# An antibody interface with a phage gp6-like connector protein

The target is a phage gp6-like head-tail connector protein from *Anaerotruncus colihominis*. Its site comprises a helical surface with acidic and nonpolar patches, an adjoining loop and the C-terminal tail.

Target sequence: MIGGGGMNVQQQVEKIKRQLGISGDAANDLIIRDLFEDWNAAALSICNRDEATPVMQAAVCDAVAAAFLRRGGEGMTGYSAGGQSYSYEDIQKKLYDRLISSNQRVYRL

Starting antibody Fv: VH: QVQLQQWGAGLLKPSETLSLTCAVYGVSFDNNKWYWIRQPPGKGLEWIGEINSNGNTNYNPSLKSRVTISVDTSKNQFSLKLSSVTAADTAVYYCARKKMEGLFDFLNGFDIWGQGTMVTVSS VL: DIQMTQSPSSLSASVGDRVTITCRASQSIRYYLNWYQQKPGKAPKLLIYAASTLQSGVPSRFSGSGSGTDFTLTISSLQPEDFATYYCQQNTPRSYTFGQGTKLEIK

Co-folded model of the target and the binder:
């Protein structure tokens, strides 16, 4: 049996915070939620779906985490000087490729 | 430069099938979504459906049971069929484009429109 | 389904006036809202997308604001060519609902 529906938005924000190592820190909750809403909307558009699948949710969480580090790294840690550097365009292309290669797009023939 | 040109029969009887075609000039068919949108005389706009070059469709739920949108990529054309028409389907029908390039391209609007086709369903 | 309600349904104004048209969504659409202008016998023309981003080639006297459920289109100094009908359109993925329109007439 395939797993049930995905996590709600708050659960997704908490998952992203764990991935970023900032669990229990509410300082960025609104920013992460705003990023999640936009990246989730992009995924729904790419996949032609009304609701995200668990695979889509995982891909969106990864995109949001990458986008958040891109914002914070530029201003707080020197991230662009020493680590992986992502543009939002690169993140969106990676998201697109992952969603298509995992057969998440719905076709209506 | 970029132009949508549309055609099809403008006078129908009840129960017939509306059939319209939109040809795309001056831009690649790829990296766009293509739309049908209608406007009853003196009234507002209603989207009908969308399609991309791969044939992925999404329809307005209120019309979904009667709507078919299709593509012919060899001709750079897409089409609308609306079955079982009634007088309520009398409207100007437009084809339109949303550009699907760039960051968060779903935010883009309908920036290119066809000239419109008046379809009248008589009794 | 998301309903879009425009206010007013019509208004009269003079060249040079500041004009404000509002649009309300039945539930939050964040900033996923577009504005269009339509003249008689013509297809709509995109003015603003993503609530406040001016489409290329549109005069700067047009501006958009708002988020969530309440949105505003403003024309800062009305010109003769601005007399038209204006539509808002919610633009959430896979759903595209238009407001009923606001007719702007010469006073």

Numbering is sequential along each chain. All structures and outcomes here are computed predictions about the interface, not measurements. Each mutant is compared with the reference, the best design so far, which is initially the starting Fv.

## The acidic helix

Heavy-chain K33D replaces a lysine that hydrogen-bonds to the backbone of target S45. Per the model, this swap probably lowers affinity greatly. No reliable pose emerges, but aspartate cannot donate that bond and may be repelled by the acidic surface.

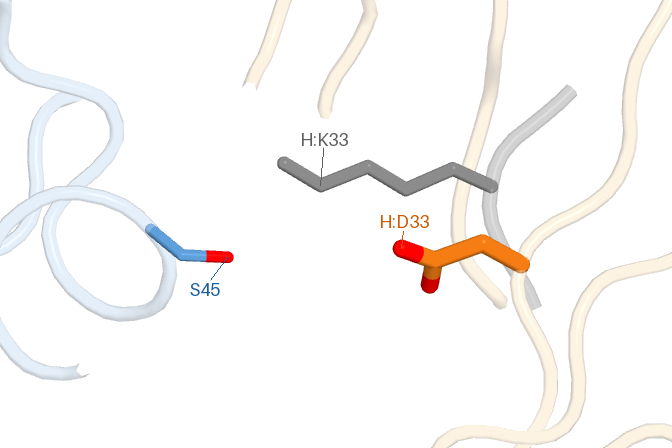
Heavy-chain K33D beside target S45, with the old side chain gray, the new one orange and the target blue. The close-ups each come from a single predicted structure, whose polar contacts are dashed; the text counts only contacts that most of the models share.

Light-chain R30G+Y31Q replaces an arginine that salt-bridges target D34 and D38 and rests against E37, and a tyrosine that hydrogen-bonds to D38. Carrying both swaps, the binder is predicted to bind far worse than the reference. Its placement is uncertain; lost charge pairing is plausible, though neither swap is isolated.

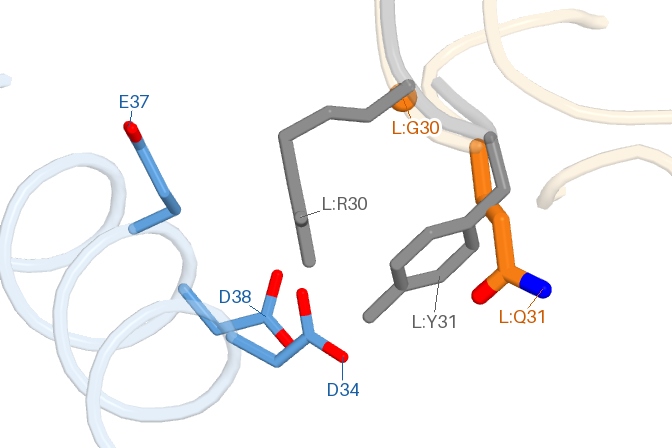
Light-chain R30G+Y31Q, laid onto the earlier pose, near target D34, E37 and D38.

Heavy-chain F106W + light-chain R30Y enlarges a ring lying against target A41 and A42 and removes the same salt-bridging arginine. Scored against the target, this mutant shows a large predicted loss in affinity. It cannot be placed confidently, and either crowding or the missing charge could be responsible.

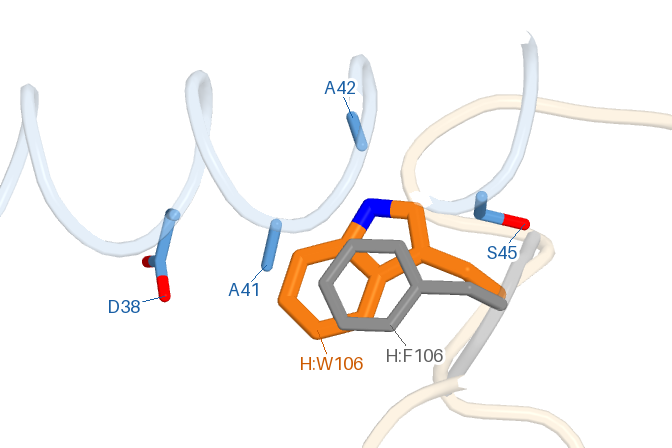
Heavy-chain F106W, laid onto the earlier pose, near target D38, A41, A42 and S45.

Heavy-chain F104L + light-chain Y31M replaces a phenylalanine touching target D38, W39 and A42, and the tyrosine bonded to D38. When these swaps enter the reference, predicted binding declines sharply. No dependable pose results; the aliphatic replacements may cover the helix less well, and methionine lacks the hydroxyl.

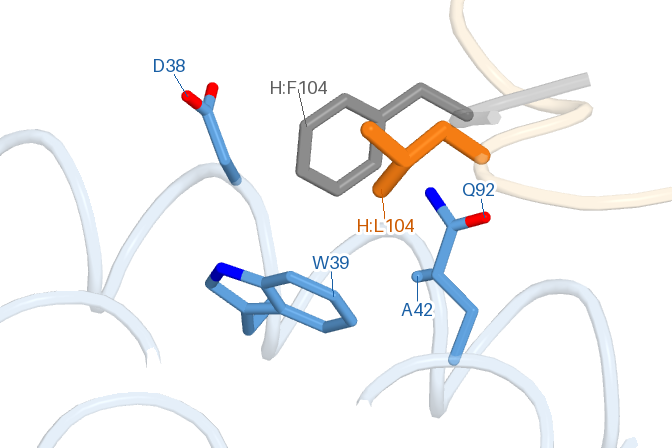
Heavy-chain F104L near target D38, W39, A42 and Q92.

## The loop after the helix

Light-chain R94M replaces an arginine that hydrogen-bonds to target N48, touches R49 and salt-bridges D50, while sitting near the like-charged R108. The model suggests that the swap lowers affinity greatly. The pose is unresolved, but losing the polar contacts probably outweighs any relief from repulsion.

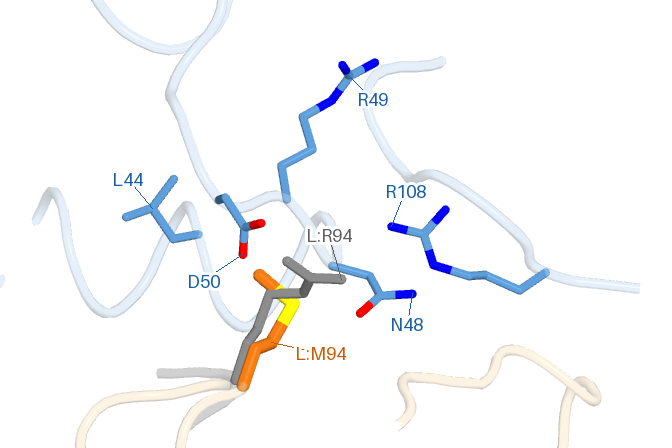
Light-chain R94M, laid onto the earlier pose, near target N48, R49, D50 and R108.

Heavy-chain T57Y + light-chain R94V changes that arginine and a threonine hydrogen-bonded to target N48 and the R108 backbone. With this pair, the binder is expected to bind far worse than the reference. Tyrosine leans on target R108 and valine on N48 and D50, but this packing apparently cannot replace the lost hydrogen bonds and salt bridge.

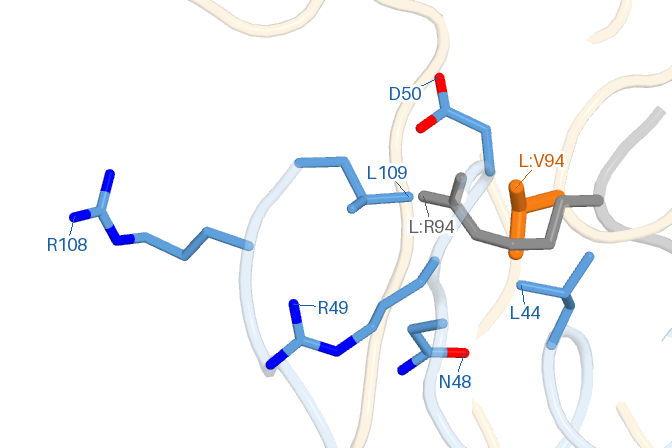
Light-chain R94V near target N48, R49, D50 and R108.

Heavy-chain T57Y + light-chain R94K alters the same two partners of target N48. For this mutant, the computed result is a loss in affinity. Lysine keeps the salt bridge to target D50 without hydrogen-bonding to N48. Heavy-chain N58 gains bonds to target N48 and R108, while light-chain P93 leaves target A41 and S45. The loss is milder than with valine, suggesting that positive charge helps.

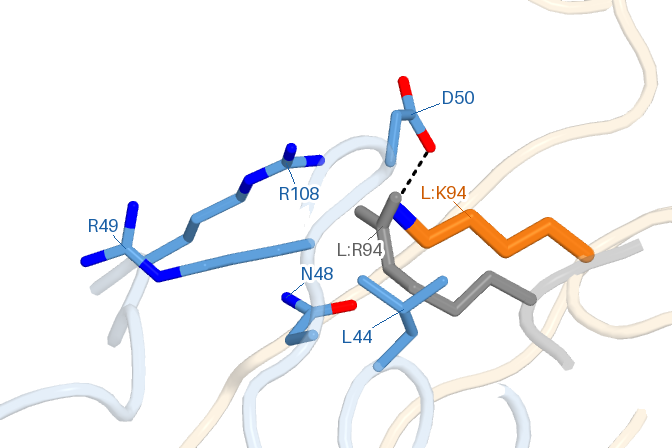
Light-chain R94K near target N48, R49, D50 and R108.

## The nonpolar patch and its surroundings

Heavy-chain N56L+L103I replaces an asparagine that hydrogen-bonds to target R105 and touches Y107, and a leucine touching Q92. When the pair is introduced, predicted binding improves, and this mutant becomes the reference. The new leucine lies against target N48, R105 and Y107, while isoleucine reaches W39, A42, I46 and Q92. Broader nonpolar contact probably helps, though neither swap can be credited alone.

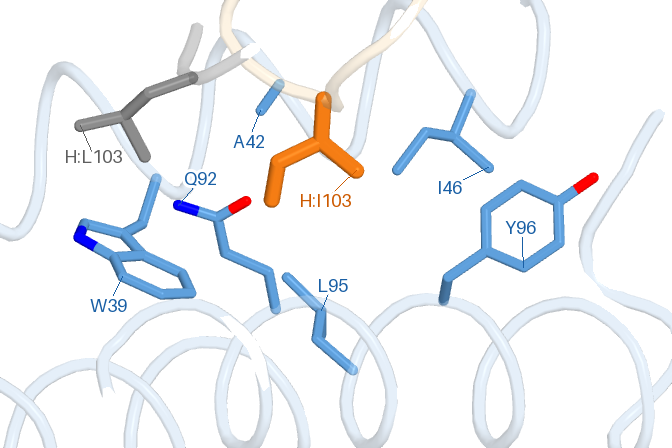
Heavy-chain L103I, with the old binder laid onto the new pose, near target W39, A42, I46 and Q92.

Heavy-chain I103W + light-chain Y31R changes that isoleucine and the tyrosine bonded to target D38. Per the model, affinity probably falls steeply. Tryptophan adds target L95 to its contacts and arginine salt-bridges D38, but heavy-chain F104 loses target Q92. The larger ring may disturb its neighbour, or the tyrosine's packing may be missed.

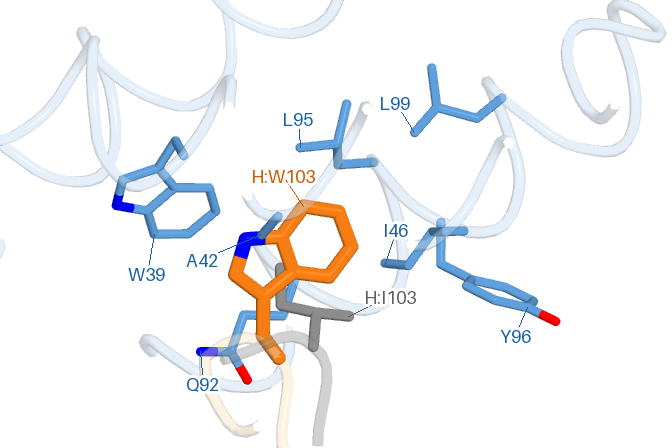
Heavy-chain I103W near target W39, A42, I46, Q92 and L95.

Heavy-chain I103L + light-chain Y31K revisits these contacts with the nonpolar patch and target D38. Carrying both, the binder is predicted to bind worse than the reference. Leucine touches the same residues as isoleucine, and lysine salt-bridges target D38. A charge may substitute poorly for tyrosine's ring and hydroxyl, although leucine's shape could also matter.

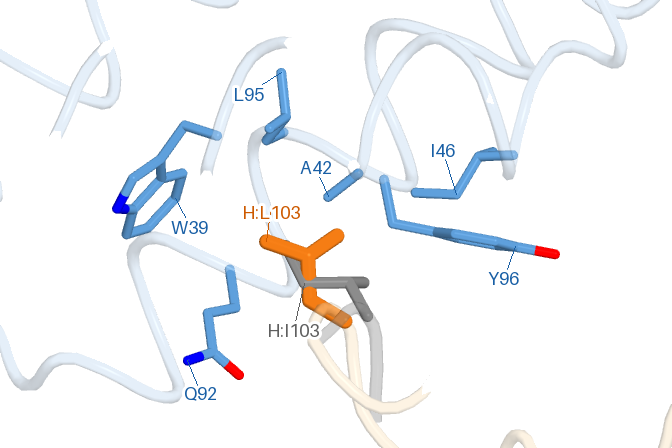
Heavy-chain I103L near target W39, A42, I46 and Q92.

## The tail, loop and helical face

Heavy-chain G55Q adds a side chain where glycine makes no steady target contact. Scored against the target, the mutant shows a predicted gain in affinity and becomes the reference. Glutamine only grazes target Y107, so the contacts do not explain the gain.

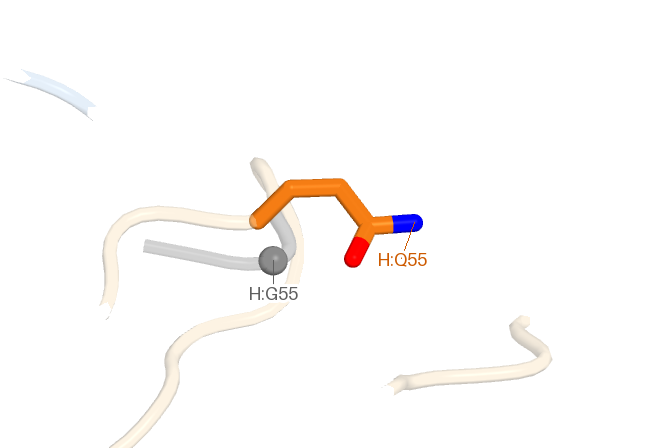
Heavy-chain G55Q, with no target residue close enough to be drawn.

Light-chain Y32V+R94G replaces a tyrosine that hydrogen-bonds to target D38 and touches A41, and the arginine engaging N48, R49 and D50. When these swaps enter the reference, modelled binding declines sharply. No trustworthy pose is found, perhaps because helix and loop contacts are removed together.

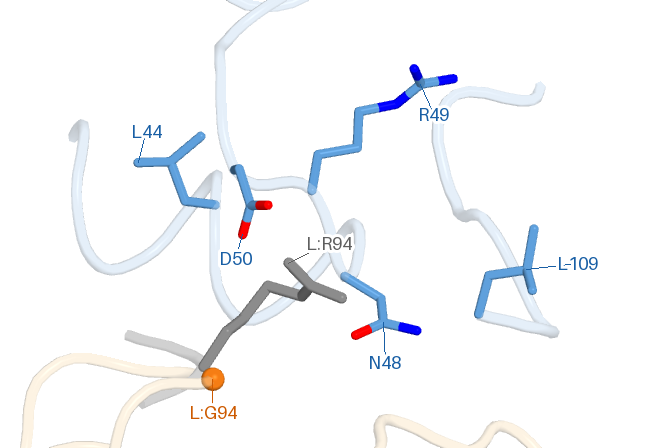
Light-chain R94G, laid onto the earlier pose, near target N48, R49 and D50.

Heavy-chain Q55G+I103L reverts the glutamine grazing target Y107 and the isoleucine that now touches W39, A42, I46, Q92 and Y96. According to the model, this probably lowers affinity. Glycine brushes target R108, and leucine keeps every contact except Y96. Removing the glutamine could suffice, so leucine's share is uncertain.

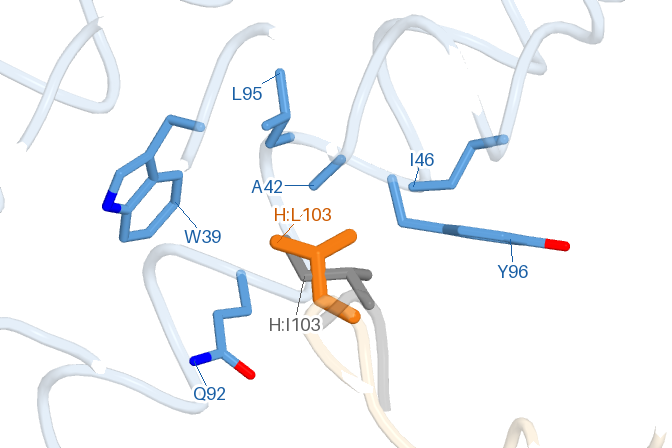
Heavy-chain I103L near target W39, A42, I46, Q92 and Y96.

Light-chain R94K, now alone, replaces the arginine engaging target N48, R49 and D50. Carrying it, the binder is expected to bind far worse than the reference. Lysine retains the salt bridge and the bond to the backbone of target N48 but loses the bond to its side chain, and heavy-chain L56 leaves target Y107. Charge alone seems insufficient, and arginine's reach and branched hydrogen bonding may matter.

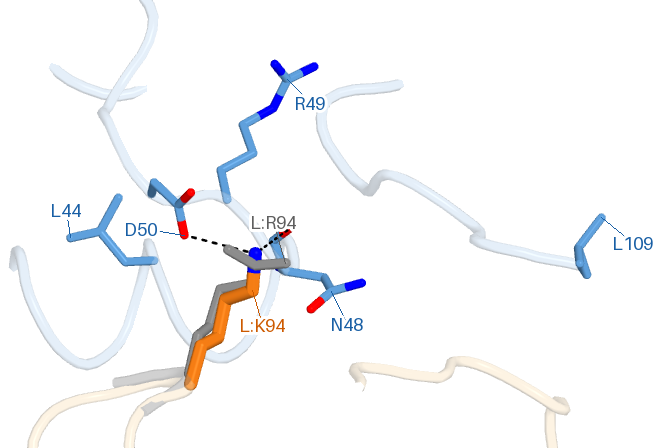
Light-chain R94K near target L44, N48, R49 and D50.

Heavy-chain Q55Y + light-chain R30W replaces the glutamine near target Y107 and the arginine paired with D34 and D38. The computed result for this mutant is a large loss in affinity. Tyrosine finds no stable contact, while tryptophan lies against target R33, D34 and E37 and hydrogen-bonds to D38. These contacts may not repay the lost salt bridges, though either swap could contribute.

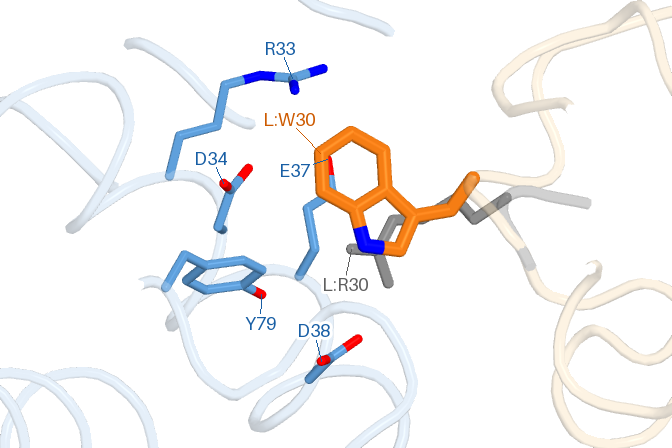
Light-chain R30W near target R33, D34, E37 and D38.

Heavy-chain T57Q + light-chain P93M replaces a threonine whose backbone bonds to target N48 and Y107, and a proline touching A41 and S45. When both are introduced, predicted binding improves, and the swaps are kept. Heavy-chain Q57 and Y59 gain backbone-to-backbone bonds with target L109, and methionine meets target L44, S45 and N48. Heavy-chain K33 gains a bond to target S45, while light-chain R94 loses target N48. Closer pairing with the tail or the new packing may explain the gain.

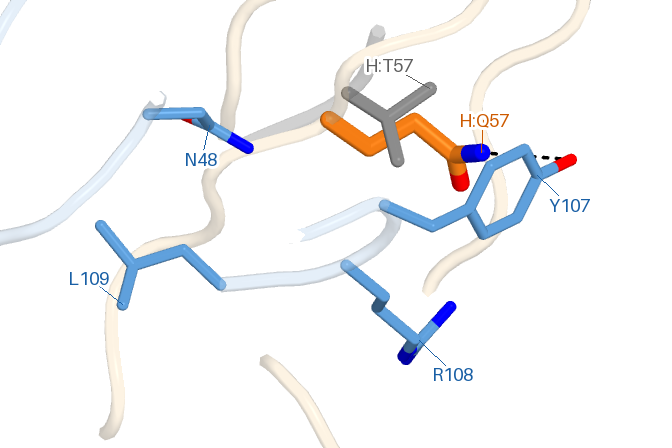
Heavy-chain T57Q near target N48, Y107, R108 and L109.

## The whole interface

The best design combines heavy-chain G55Q+N56L+T57Q+L103I with light-chain P93M. Its interface is confidently modelled, and it is predicted to bind far better than the start.

Final sequence: VH: QVQLQQWGAGLLKPSETLSLTCAVYGVSFDNNKWYWIRQPPGKGLEWIGEINSNQLQNYNPSLKSRVTISVDTSKNQFSLKLSSVTAADTAVYYCARKKMEGIFDFLNGFDIWGQGTMVTVSS VL: DIQMTQSPSSLSASVGDRVTITCRASQSIRYYLNWYQQKPGKAPKLLIYAASTLQSGVPSRFSGSGSGTDFTLTISSLQPEDFATYYCQQNTMRSYTFGQGTKLEIK

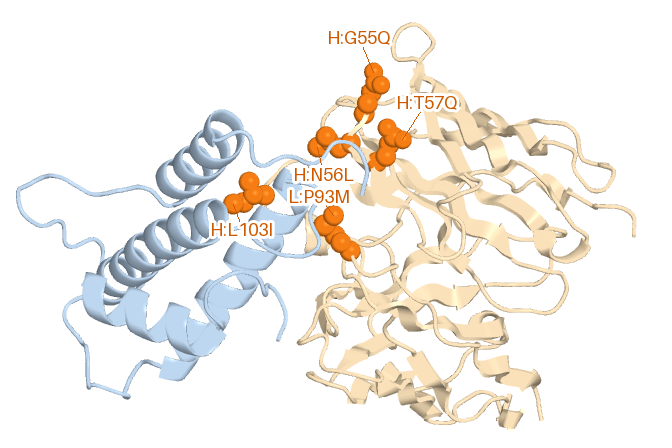
The final complex, with the target pale blue, the binder pale orange and side chains that differ from the start as orange spheres.

At the acidic patch of target D34, E37 and D38, the predictions favor arginine at light-chain 30 and tyrosines at 31 and 32. Around target W39, A42 and I46, they favor isoleucine at heavy-chain 103 with phenylalanines at 104 and 106. Along the loop and tail, they favor heavy-chain L56, backbone pairing through heavy-chain Q57 and Y59, and nonpolar light-chain M93. These preferences rest on combined swaps and modelled contacts.

Single swaps support lysine over aspartate at heavy-chain 33, glutamine over glycine at heavy-chain 55, and arginine at light-chain 94, although that arginine finally bonds only to the backbone of target D50. The predictions favor leaving these basic residues intact, even over a conservative arginine-to-lysine swap, and avoiding combinations that remove the light-chain tyrosines or put tryptophan against the helical face.